One helical glutamate on the bacterial addiction module toxin RelE is touched by four side chains of the starting nanobody, so it makes a handy landmark for this site.

Target sequence: MSFNFRLIAAKNIYKSLSKIPLPWRERIVKAIDDLAYNPYRGEKLWREFIGKRKIRVWPYRIIYSVDEKRKIVYILDVGHRQGVYK

Starting nanobody: EVQLVESGGGVVQPGGSLRLSCAASGFTLSDYSMYWYRQAAGIERELIAAIFRGLGPGYVDSVKGRFTISRDNSENTMYLQMNSLRAEDTGLYYCARSNRLFLGGGTSSDYYSWGQGTLVTVSS

All structures and binding effects here are computed, and none is measured. Numbering runs sequentially along each chain, without an antibody scheme.

That glutamate is target Glu26, met by binder Tyr35, Leu47, Phe52 and Tyr112. The nanobody's CDR2 lies against target Tyr14, Leu22 and Arg25, while CDR3 reaches Leu17, Val29, Ile32 and the charged Lys30, Asp33 and Asp34. This design is the initial running best.

The first candidate is F52L in CDR2, and the prediction is a looser binder. Phe52 rests against target Leu22, Arg25, Glu26 and Val29. Leucine may cover less of that surface while offering its charges nothing, but the variant has no reliable pose to check this against.

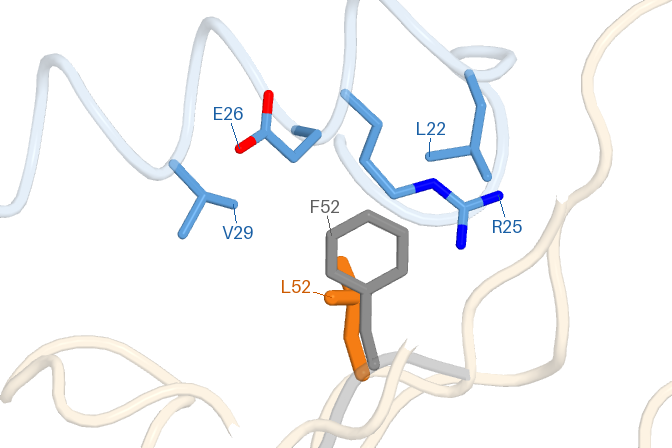
F52L beside target Leu22, Arg25, Glu26 and Val29, with the old side chain gray, the new one orange and the target's residues blue. In every panel, a dashed line is a polar contact in that particular model; a bond that most other predictions lack is treated as absent in the text.

With R100K in CDR3, predicted recognition is about equal to that of the running best. Arg100 forms a salt bridge with target Asp33, whereas lysine pairs with Glu26 and lies along Val29, Lys30 and Asp33. Binder Tyr35 gains a hydrogen bond to target Glu26, and binder Tyr112 leaves target Lys30. The trades seem to cancel, and arginine stays.

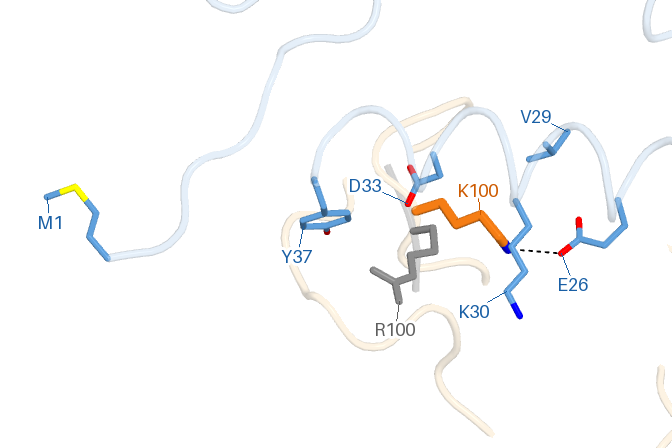
R100K with target Glu26, Val29, Lys30 and Asp33.

The candidate combining G58M in CDR2 with S108W in CDR3 is modelled to bind far less tightly. Gly58 only grazes target Leu22 and Arg25, as Ser108 does target Tyr37. The variant cannot be placed with confidence, and either bulky replacement could be responsible.

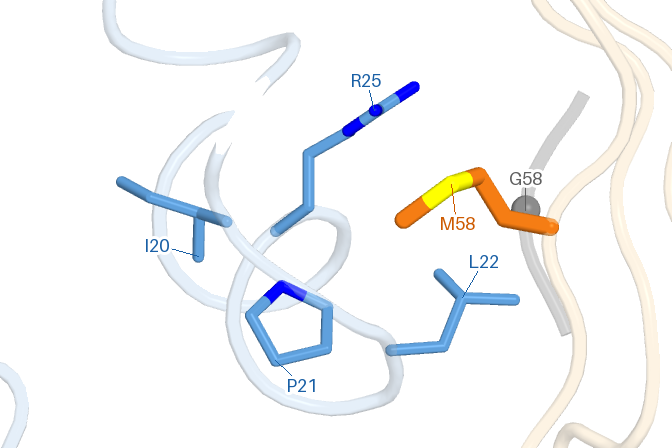
G58M near target Ile20, Pro21, Leu22 and Arg25.

L55H, in CDR2, is predicted to reduce affinity. Leu55 sits against target Tyr14, and the more polar histidine may be a poorer partner for that ring, though no dependable pose emerges to confirm it.

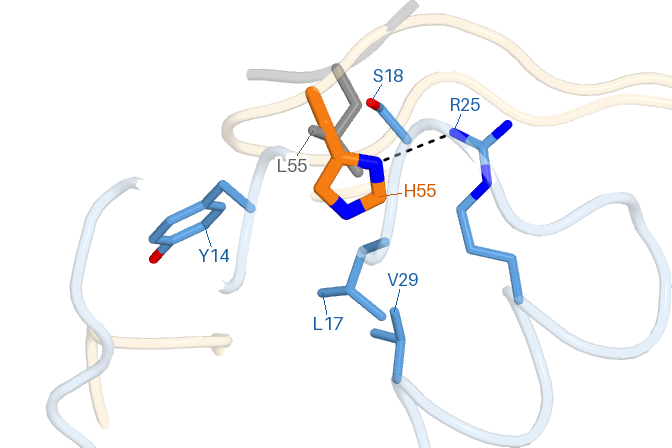
L55H with target Tyr14, Leu17 and Ser18.

Pairing F52Y with R100E gives a binder expected to be looser than the running best. Its pose is uncertain. Glutamate replaces the salt-bridge partner of target Asp33 with a like charge, which could repel, but this candidate cannot separate the two edits.

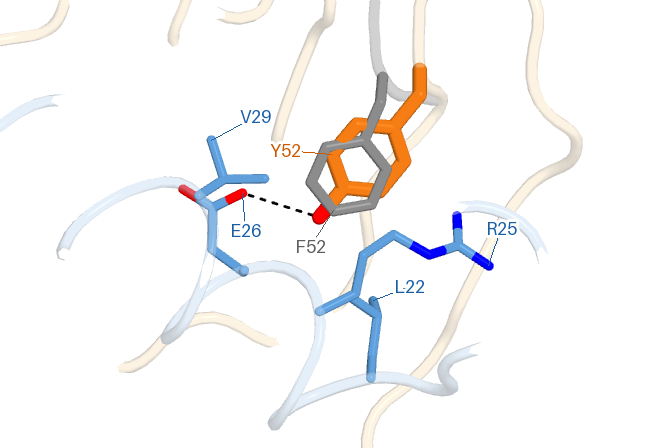
F52Y among target Leu22, Arg25, Glu26 and Val29.

In the G58E variant, computed recognition is poorer. Where glycine hardly makes contact, glutamate leans on target Leu22 and forms a salt bridge with Arg25. However, binder Gly56 loses its backbone hydrogen bond to that arginine, and binder Leu55 and Tyr112 come off target Tyr14 and Lys30 respectively. Fitting a side chain here apparently costs more than the new pairing earns.

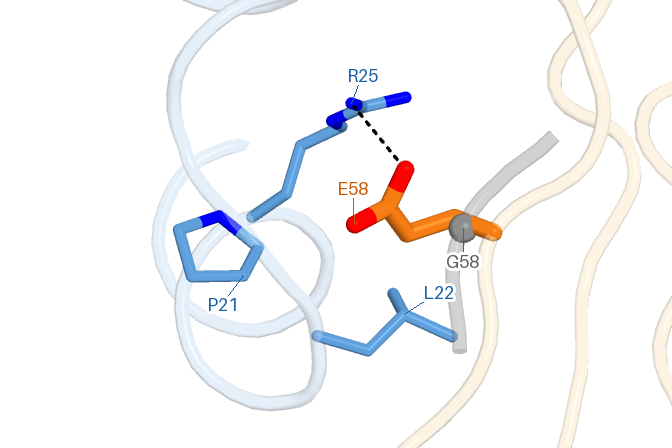
G58E beside target Pro21, Leu22 and Arg25.

The S108V candidate is predicted to bind less tightly. Serine only brushes target Tyr37 and valine finds no lasting partner, so the contacts do not explain the drop.

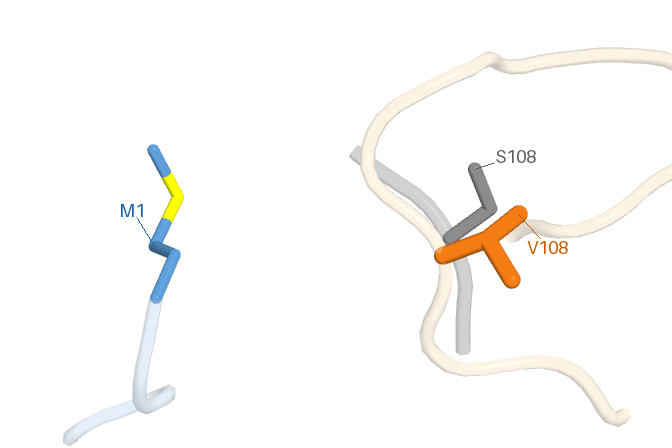
S108V with target Met1.

Together, G58W and R100K sharply reduce predicted affinity, and no trustworthy pose results. Since R100K alone is about neutral, suspicion falls on tryptophan. Every candidate replacing Gly58 has lost ground, which suggests little room beside target Leu22 and Arg25, or a backbone that needs glycine.

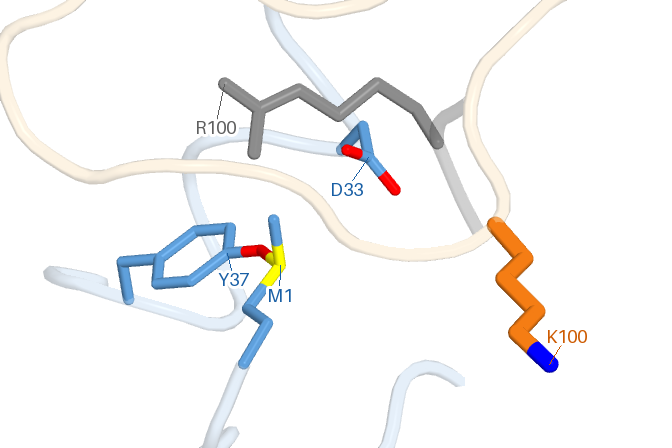
R100K, with the variant laid onto the earlier design's pose, near target Met1, Asp33 and Tyr37.

Next come G56Q in CDR2 and G105P in CDR3, and the prediction is a tighter binder. Gln56 keeps the backbone hydrogen bond to target Arg25, and position 105 has no stable target contact before or after. Glutamine might add surface and proline might stiffen its loop, but neither can be credited alone. Both are carried into the new running best.

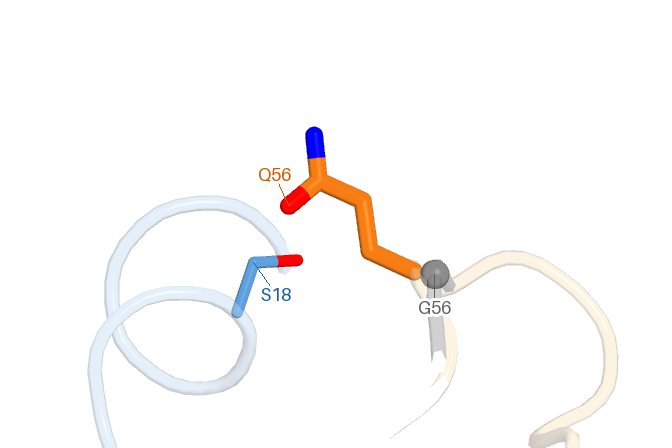
G56Q beside target Ser18.

With P57T in CDR2, modelled recognition is far poorer than in that running best. Pro57 only skims target Arg25, and the threonine variant has no reliable pose. So little contact hardly explains the loss; the proline may instead hold CDR2 in shape.

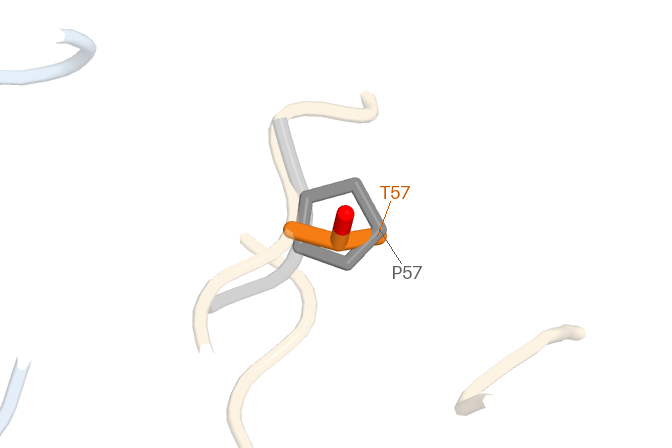
P57T, with no target residue near enough to draw.

The candidate carrying L101R and F102L in CDR3 is expected to bind less tightly. Leu101 lies on target Phe3 and Leu7, Phe102 spans target Leu7, Tyr14, Leu17, Val29, Ile32 and Asp33, and both make backbone hydrogen bonds to that aspartate. Afterwards Arg101 scarcely reaches it, and Leu102 retains only Tyr14 and Ile32. Binder Arg100 also loses its salt bridge, although binder Leu55 and Tyr111 gain contacts. Thinner coverage of the hydrophobic patch is a plausible cause, and neither edit is kept.

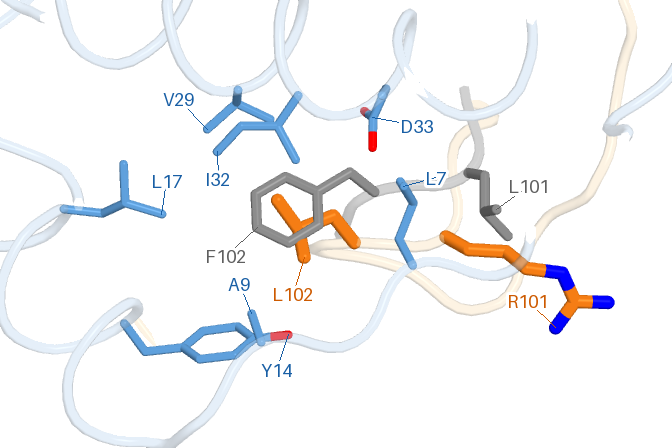
L101R and F102L with target Leu7, Tyr14, Leu17, Val29, Ile32 and Asp33.

S109N in CDR3 is computed to be roughly affinity-neutral. Asparagine turns a glancing contact with target Met1 into packing and a hydrogen bond to its backbone, while binder Tyr112 slips off target Lys30. A bond to a potentially mobile chain end may be worth little. Serine stays.

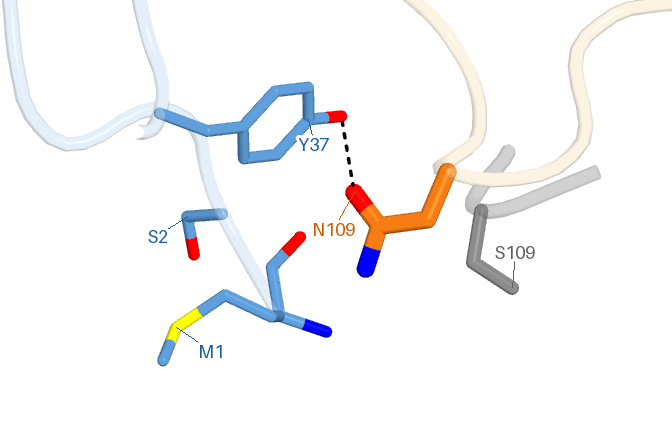
S109N near target Met1, Ser2 and Tyr37.

F52Y on its own yields a predicted tighter binder. The ring still lies on target Leu22 and Arg25, but gives up packing against Glu26 and Val29 for a hydrogen bond to Glu26, whose carboxylate is a natural partner for a hydroxyl. The edit joins the running best. It also points to R100E as the trouble in the earlier pair, although the background has changed since.

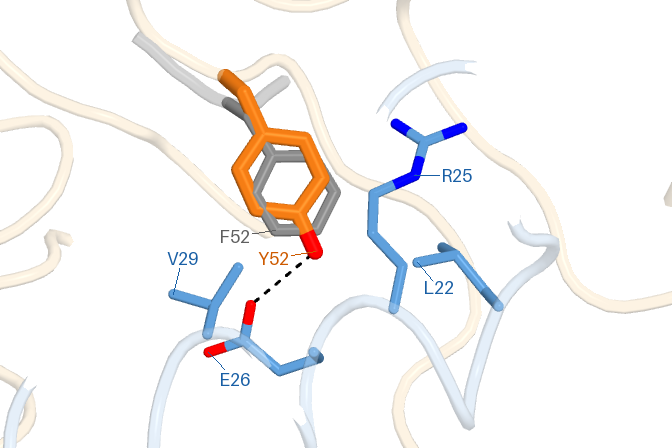
F52Y with target Leu22, Arg25, Glu26 and Val29.

In the L101G variant, predicted recognition improves on the running best. Position 101 gives up target Phe3 and Leu7 and its backbone hydrogen bond to Asp33. Binder Phe102 gains target Ala9 but stops packing against Val29 and Asp33, and binder Arg100 loses its salt bridge to that aspartate. These changes, mostly losses, do not explain the gain; perhaps glycine lets CDR3 settle with less strain. The edit is carried forward.

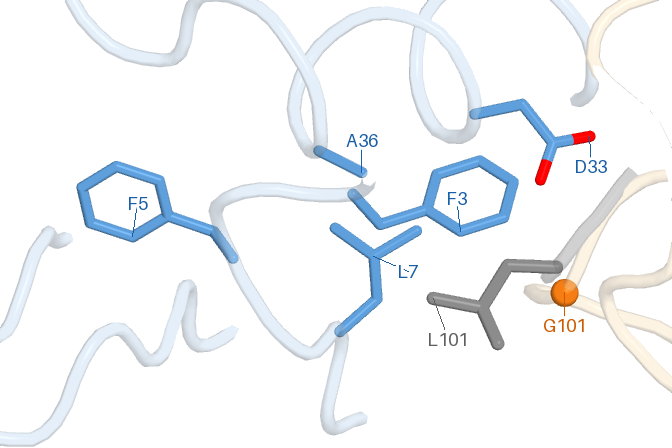
L101G near target Phe3, Leu7 and Asp33.

The candidate with L103K and Y111I, both in CDR3, is modelled to bind far less tightly. Leu103 covers target Tyr14 and Val29, whereas lysine just grazes Leu7. Tyr111 lies against target Lys30 and hydrogen-bonds to Asp33, whereas isoleucine makes no consistent contact. The pose shifts, making new contacts at target Leu22 and Arg25 while binder Tyr52 leaves that leucine and binder Arg100 loses target Asp33 and Asp34. Putting charge on a hydrophobic patch and removing a hydrogen-bonding ring could both contribute.

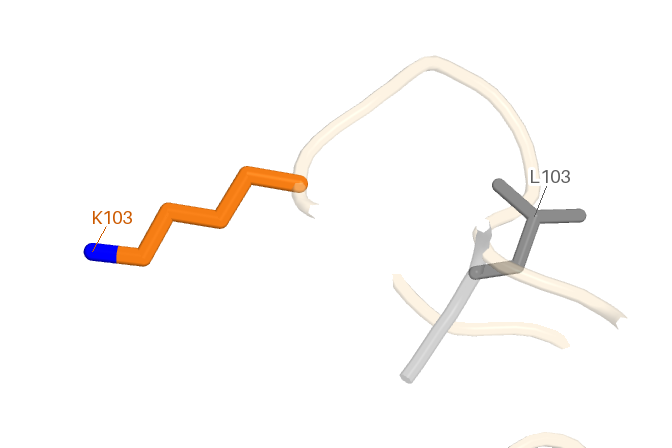
L103K, with the old binder laid onto the new pose and no target residue near enough to draw.

Y52E is predicted to leave affinity about unchanged. Tyrosine's packing and its hydrogen bond to target Glu26 give way to a salt bridge with target Arg25. Binder Tyr37 replaces binder Tyr35 in bonding to Glu26, binder Ala50 and Leu47 pick up target Leu22 and Pro23 respectively, and binder Arg100 loses its bridge to target Asp34. The ring seems dispensable when a polar pairing and its neighbours compensate. Tyr52 stays.

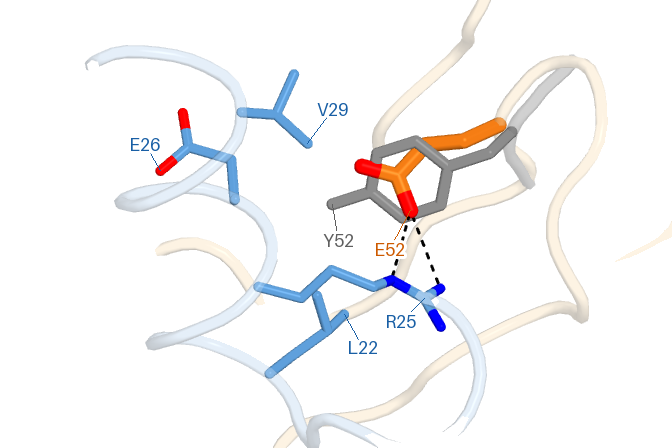
Y52E among target Leu22, Arg25, Glu26 and Val29.

The best design overall carries F52Y, G56Q, L101G and G105P, and is predicted to bind far better than the start.

Final sequence: EVQLVESGGGVVQPGGSLRLSCAASGFTLSDYSMYWYRQAAGIERELIAAIYRGLQPGYVDSVKGRFTISRDNSENTMYLQMNSLRAEDTGLYYCARSNRGFLGPGTSSDYYSWGQGTLVTVSS

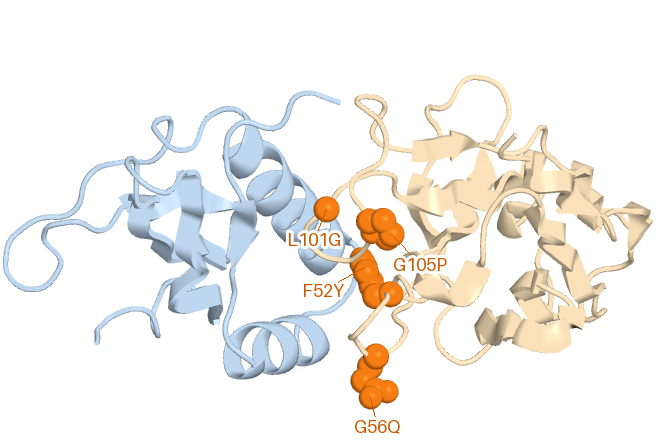
The whole final complex, with the target pale blue, the binder pale orange and side chains that differ from the start as orange spheres.

For this target, the predictions favor hydrophobic side chains at binder positions 55, 102 and 103, here leucine, phenylalanine and leucine, over the patch around target Tyr14, Leu17, Val29 and Ile32. At position 52 they favor a residue that can bond to target Arg25 or Glu26, with tyrosine and glutamate doing about equally well. In the best design, binder Tyr35 and Tyr112 also hydrogen-bond to Glu26, and framework Leu47 and Val60 cover target Leu22. The target's acidic Asp33 and Asp34 appear best served by a positive residue at binder position 100 and a tyrosine at 111.

Loop shape seems to matter too: the predictions favor keeping binder Pro57 and Gly58, using glycine at 101, and taking Gln56 with Pro105 as a pair. They argue against leucine at 52, histidine at 55, valine at 108 and large side chains at 58. Less certainly, because the evidence comes from paired edits, they also disfavor an acid at 100, a smaller residue at 102 and a charge at 103. An added hydrogen bond or salt bridge is worth weighing against the contacts it displaces.